Researcher: The site centres on a tryptophan in a helix of the target, a bacterial DUF1801 domain-containing protein.

The target is: MPMWSSAMVDSVEEFLDDYAPEVRALALGLRALVRKVVPDAAEKLHRPWRTIAYGRTRKFCAIAPHQAWVNLQFHNGATLEDPTGLLEGTGKSMRHVKVTTLADLEDERVATLLRQAAEGAA

The starting nanobody is: EVQLQASGGGLVQPGGSLRLSCAASGIIFSRYYMSWYRQAPGKQREVVATILTDGRTGYQDSVEGRFTISRDMAKNTVYLQMNSLKPEDTAVYFCNALGPDDYEDQYWGQGTQVTVSS

Backbone model:
């Protein structure tokens, strides 16, 4: 019985099953981008908040799917350099990038924000 | 002024049920994530259930299948139905409202004690 639910181990894909296909594709695309840019990040599904969180010494970002888009949240987003104003949000620390299309995932500014956030969490 | 009034706690035997209520005023309820946290003696406060602005729910693994969060928009009230209660569910329970885009847009209710003891 050591097939310890390998199908159940990818709980992120199962979690995304109740979102529209386009939202699921955006979330999985962001997941792939985070893994590419920060390959040592630990991934954790926070089921109460319906987020996929990433951390090193501390959390630095999370993928938060919504009904028709996905937010890439940055816990300390206010500290990130964002000269073109890609980040949204009005809180003291949290910011997010709103992702509505697959083309948004190819924007190098997203990868740059991820690198900055991960460096701050090392 | 935002107020969250939590109630419904009490003493119950293992396997029993309780229903917590949290009445909210001063906010547009549907614009906030509403959640229940709990804090056992000597432990950190932890989120157990959330209902998001779009009505989707999420649960901590240890309570999934036993607890149900719901809301009544007309009464501006959030509920936590707790079934199959265990001694490890003993804690002070708090309701919380959180702005989805701003961790600083957050409000807490007073706690209500839940004790599960034979």

How do they meet?

Modeller: All structures and binding effects here come from computational prediction, not experiment. Numbering runs sequentially along each chain, without an antibody scheme. The tryptophan, target W49, sits among binder Y33, Y37, V47, T50 and L98. The binder's CDR2 loop meets target D18, Y19, P48 and R50, while CDR3 lies against the target loop from G91 to M94.

Researcher: How does G58P/Y103F affect binding?

Modeller: Very unfavourably, by prediction, and no reliable pose emerges. Binder G58 in CDR2 originally grazes target R47, P48 and R50, while Y103 in CDR3 rests on target H75 and M94. Proline may distort the backbone, but this mutant cannot separate the mutations.

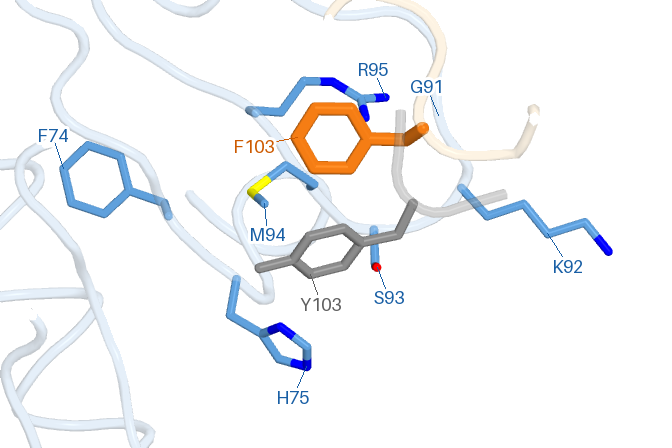
Y103F overlaid on the earlier pose near target H75 and M94, with the old side chain gray, the new orange and target residues blue. In every panel, a dashed line is a polar contact in that particular model; the text counts only contacts that most of the models share.

Researcher: Does L52T/G58Y bind better or worse than the start?

Modeller: Far worse, as modelled, with no dependable placement. In CDR2, threonine shortens the hydrophobic side chain lying against target R50, and tyrosine may crowd the space beside it.

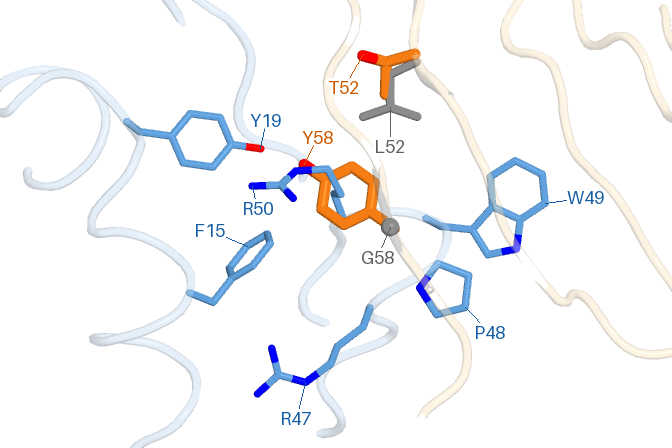
L52T/G58Y overlaid on the earlier pose near target P48, W49 and R50.

Researcher: Does Y33F/R56Y make the binder stick better?

Modeller: No, predicted binding is worse. Binder F33 in CDR1 still meets target W49. In CDR2, Y56 touches target R50 and hydrogen-bonds to the R47 backbone, but gives up arginine's bonds to target D18 and its contact with Y19. That trade may be the cost.

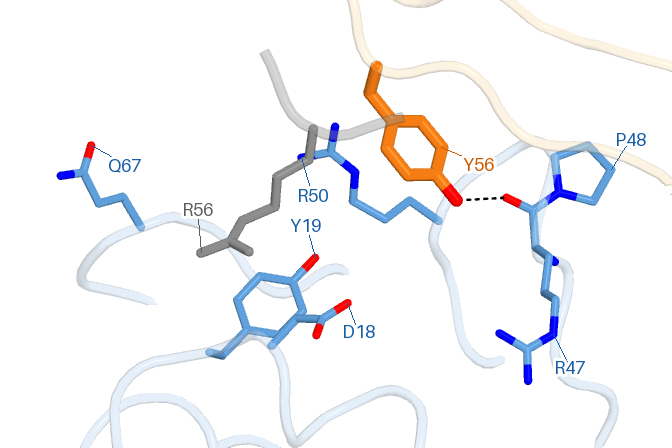
R56Y beside target D18, Y19, R47 and R50.

Researcher: Which way does affinity move with D102T/E104W?

Modeller: Sharply downward in the prediction, leaving the pose uncertain. The original CDR3 acids lie against target G91 and K92. Removing negative charge and adding a bulky ring beside a lysine may suit that loop poorly.

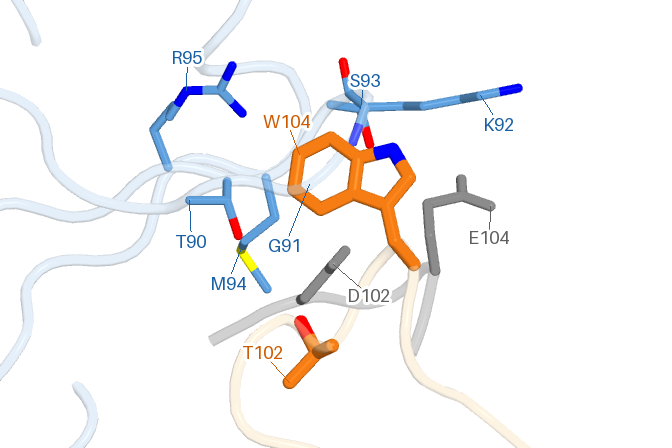
D102T/E104W overlaid on the earlier pose near target G91 and K92.

Researcher: Verdict on Y33N/Y103V?

Modeller: Detrimental to computed binding. Binder N33 keeps contact with target W49, but V103 only brushes target S93, where the ring reached H75 and M94. CDR2 also rearranges: L52 moves from target R50 to W49, and R56 leaves target Y19 to hydrogen-bond with P65 and H66. Lost aromatic surface is a plausible cause.

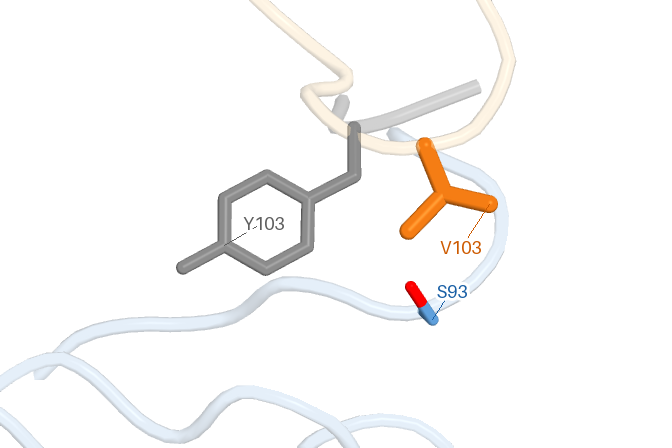
Y103V near target S93, with the old binder overlaid on the new pose.

Researcher: What is the effect of G58D/Y103S?

Modeller: Predicted binding suffers badly, and no clear pose forms. Aspartate may not fit where glycine skims the target, despite the arginines nearby, and serine removes the ring that meets target H75 and M94.

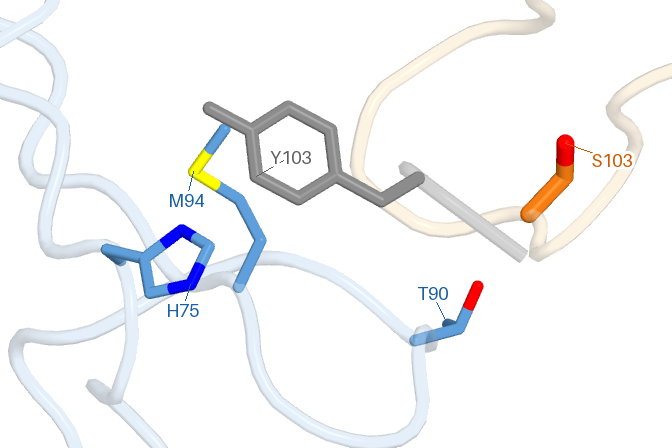
Y103S overlaid on the earlier pose near target H75, T90 and M94.

Researcher: Is S35G/G58A better or worse?

Modeller: Much worse, by prediction, with no trustworthy complex. Even a methyl group may be too much at binder position 58, although removing the CDR1 serine that brushes target W49 could also matter.

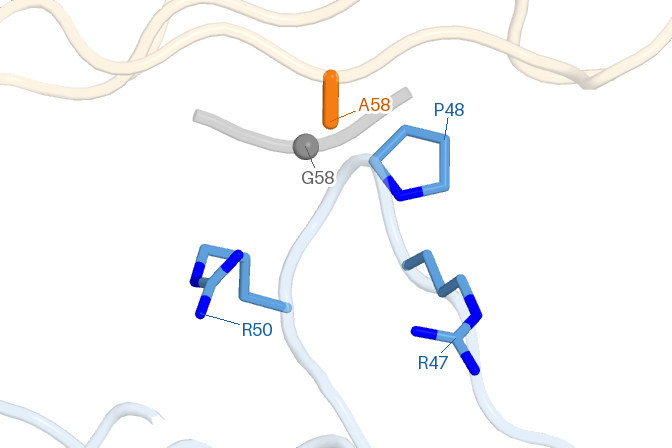
G58A beside target R47, P48 and R50.

Researcher: Does Y59R/Y103F improve binding?

Modeller: Yes, it is predicted to, and this becomes the best design so far. Binder R59 in CDR2 only grazes target R47 and P48, as tyrosine did, and F103 keeps the packing against target H75 and M94. These contacts don't explain the gain, but tolerance of F103 here points to proline as the first mutant's problem.

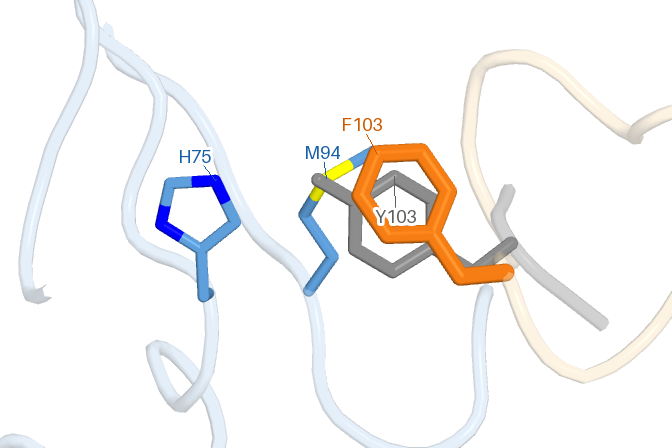
Y103F beside target H75 and M94.

Researcher: From that design, where does Y33F/T50D take affinity?

Modeller: Steeply down, as computed, without a settled pose. Binder Y33 and T50 both touch target W49, and T50, in CDR2, hydrogen-bonds to the target P48 backbone. Burying a charge beside the tryptophan is probably costly.

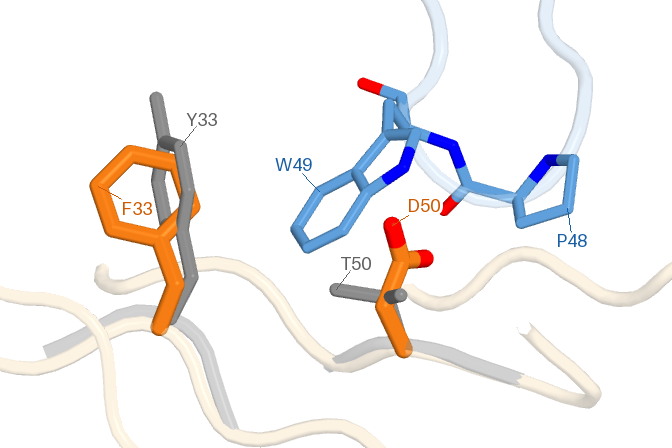
Y33F/T50D overlaid on the earlier pose near target P48 and W49.

Researcher: Your verdict on S35G/G58L?

Modeller: Strongly detrimental in the prediction, which cannot place the binder reliably. Serine's light contact with target W49 is removed again, and leucine adds bulk where glycine approaches target R47, P48 and R50.

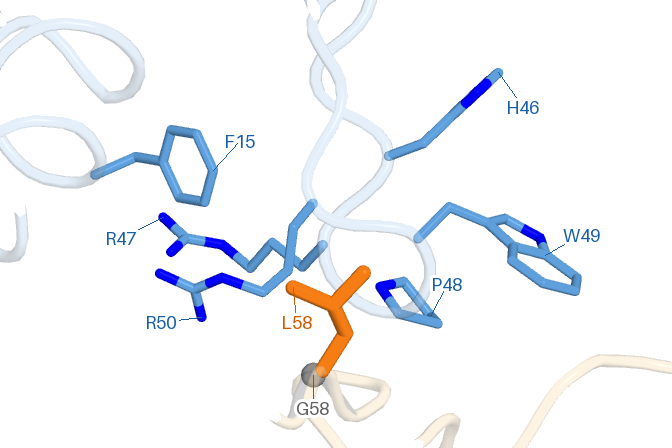
G58L overlaid on the earlier pose near target R47, P48 and R50.

Researcher: How would you characterise S35F/G58Y?

Modeller: Unfavourable: modelled binding weakens. The binder adopts a different pose, with F35 against target A25, and Y58 against target R24 and hydrogen-bonded to D17. Both positions formerly sat by the target's W49 region, which suggests the rings don't fit there together.

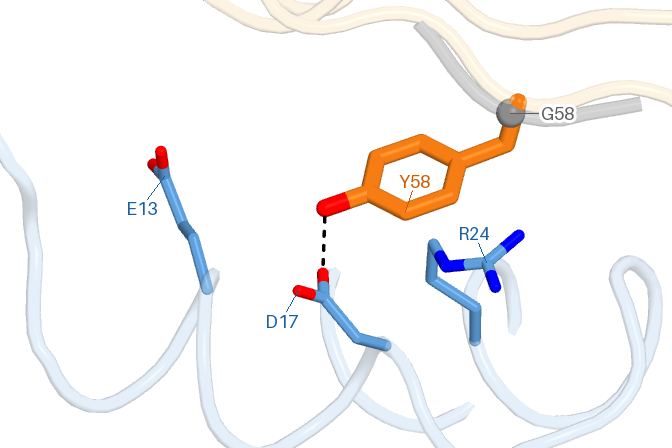
G58Y near target E13, D17 and R24, with the old binder overlaid on the new pose.

Researcher: Does R56M/D102N bind better or worse?

Modeller: Better, by prediction, and both mutations carry forward. In the preceding design, binder R56 touches target Y19 but sits near the like-charged R50. Methionine fits against target Y19, R50 and Q67, plausibly relieving repulsion. Binder N102 keeps the contact with target G91, while E104 loses a salt bridge to target K92. Neither mutation can take sole credit.

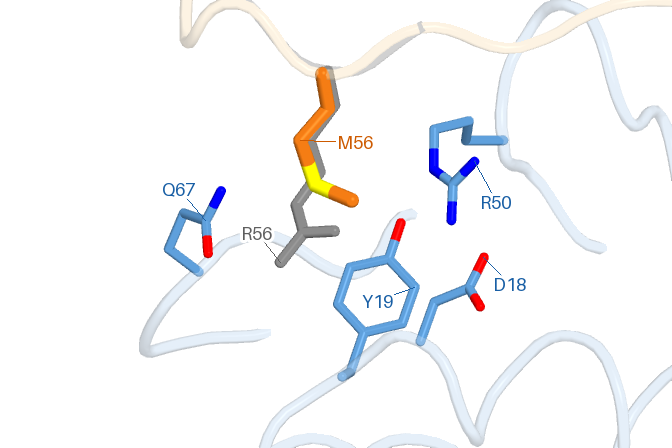
R56M beside target D18, Y19, R50 and Q67.

Researcher: Does Y33R/D101G tighten binding?

Modeller: No, it is expected to weaken greatly. Binder R33 still meets target W49, but L98 no longer does. In CDR3, G101 loses aspartate's backbone hydrogen bond to target G91, and N102 shifts from there to target M94. Glycine may loosen the loop, and a new bond from binder D54 to target Q67 apparently cannot compensate.

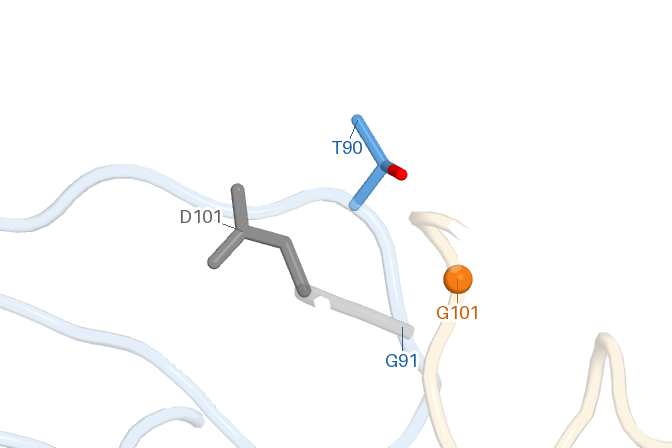
D101G near target T90 and G91, with the old binder overlaid on the new pose.

Researcher: Which direction does affinity take with T50E/L98Y?

Modeller: Far downward, as modelled, with no convincing pose. Binder T50 and CDR3's L98 both flank target W49. An acid again replaces the threonine that bonds to target P48, and tyrosine may overfill the space around the tryptophan.

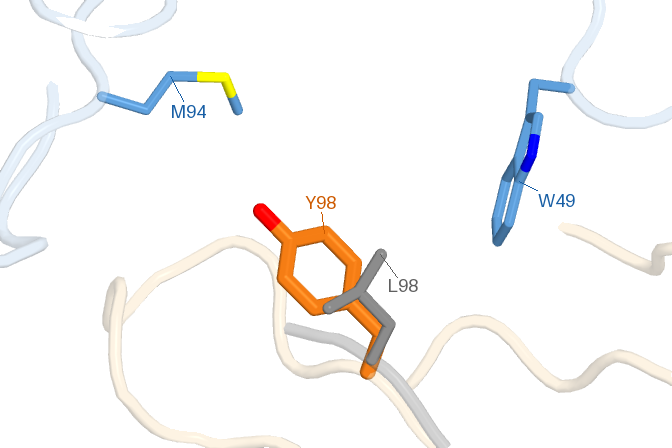
L98Y overlaid on the earlier pose near target W49 and M94.

Researcher: Verdict on R59Y/E104D?

Modeller: Beneficial for predicted binding, making this the best design so far. The restored binder Y59 still only skims target R47 and P48. Binder D104 stays against target K92 and hydrogen-bonds to its backbone, replacing glutamate's bond to S93, while binder D101 gains a backbone bond to target T90. The shorter acid may seat CDR3 better, though it is not tested alone.

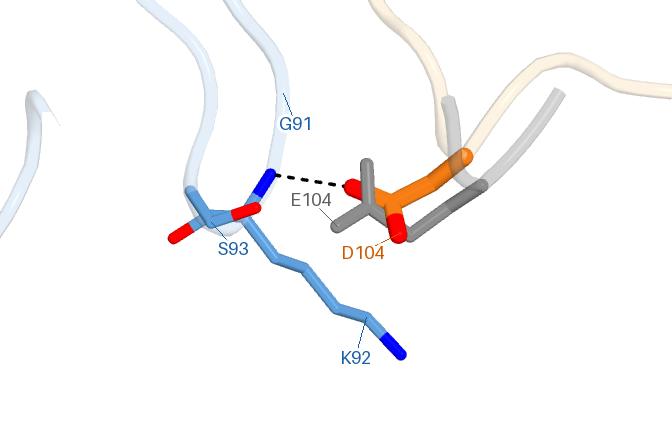
E104D beside target G91, K92 and S93.

Researcher: What does P100Y/N102E do to binding?

Modeller: It lowers the computed affinity. In CDR3, proline only brushes target M94, whereas Y100 reaches target H66 and hydrogen-bonds to N71. Binder E102 stays on target G91. However, the bonds to the target T90 and K92 backbones disappear, which may outweigh the new contacts.

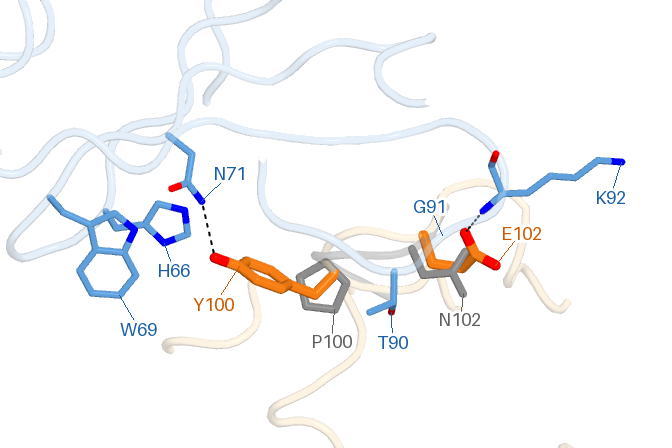
P100Y/N102E beside target H66, N71, T90, G91 and K92.

Researcher: Is D101T/F103L better or worse than the best design so far?

Modeller: Far worse in the prediction. Binder T101 loses the backbone bond to target T90 and merely grazes M94 and H96, while L103 still touches target M94. Branched threonine may reshape the loop, and leucine may be a poor substitute for the ring.

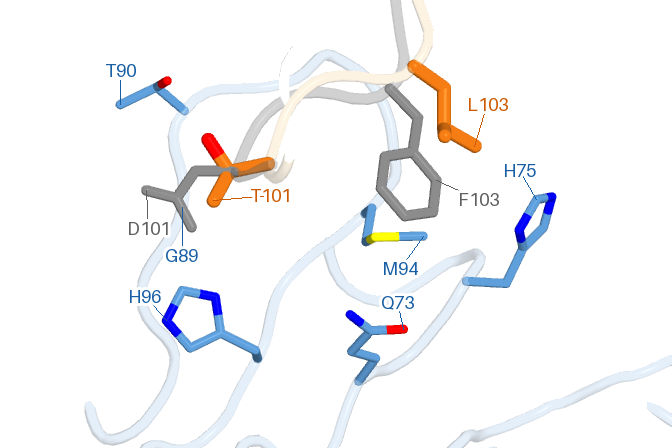
D101T/F103L beside target T90, M94 and H96.

Researcher: Does G58D/D101E help the binder stick?

Modeller: No, modelled binding falls steeply and the pose is unresolved. Aspartate again replaces the glycine near target P48. Glutamate keeps the charge at binder position 101 but might disturb its backbone bond to target T90.

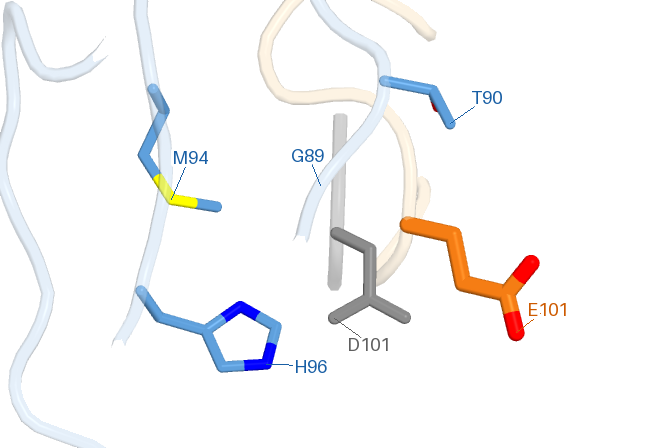
D101E overlaid on the earlier pose near target G89, T90, M94 and H96.

Researcher: Where does affinity go with D54S/M56S?

Modeller: Sharply down, by prediction, with no reliable placement. In CDR2, D54 rests on target Q67, and M56 on target Y19 and R50. Serines are probably too short to keep that packing.

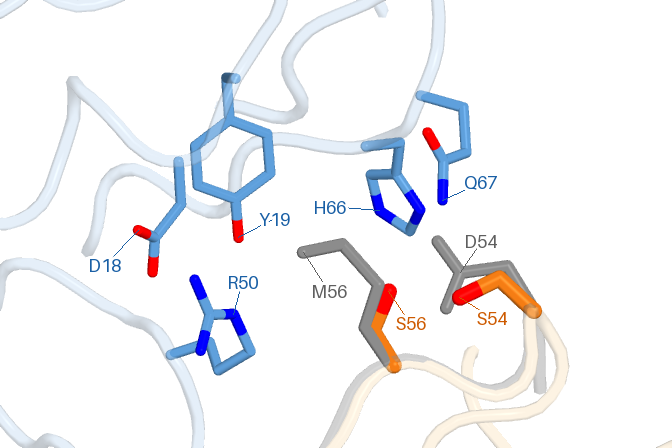
D54S/M56S overlaid on the earlier pose near target Y19, R50 and Q67.

Researcher: Which design is best overall?

Modeller: The one carrying R56M/D102N/Y103F/E104D. It is predicted to bind far better than the start, with a confidently modelled interface.

Its sequence is: EVQLQASGGGLVQPGGSLRLSCAASGIIFSRYYMSWYRQAPGKQREVVATILTDGMTGYQDSVEGRFTISRDMAKNTVYLQMNSLKPEDTAVYFCNALGPDNFDDQYWGQGTQVTVSS

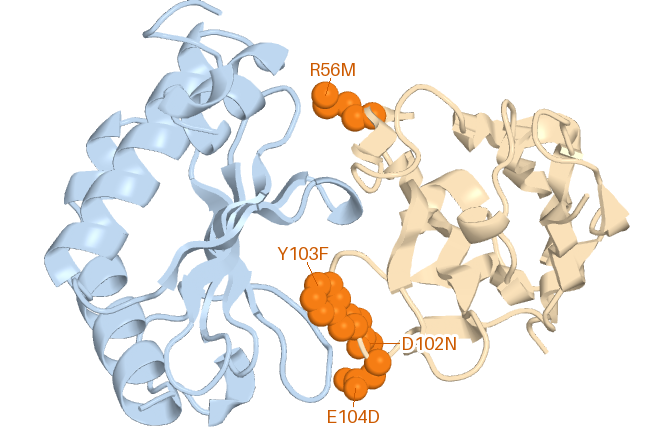
The whole final complex, with the target pale blue, the binder pale orange and side chains that differ from the start as orange spheres.

Researcher: What does this target want from a binder?

Modeller: The predictions favor an uncharged, largely hydrophobic cradle for target W49, built from binder Y33, Y37, V47, T50 and L98, with T50 bonding to the target P48 backbone. Nearby, binder D61 pairs with target R47, binder L52 and T57 hold target R50, and binder D54 meets target Q67. Flexible, neutral methionine suits position 56.

Along the target's T90 to M94 loop, they favor backbone hydrogen bonds from binder D101 and the short acid D104, with a neutral amide at 102 and an aromatic ring at 103.

Because the mutations come in pairs, individual preferences remain inferences. The predictions argue against acids at binder position 50, shrinking 54 and 56 together, and replacing D101. Most consistently they favor glycine at 58, since every mutant with a side chain there fares worse.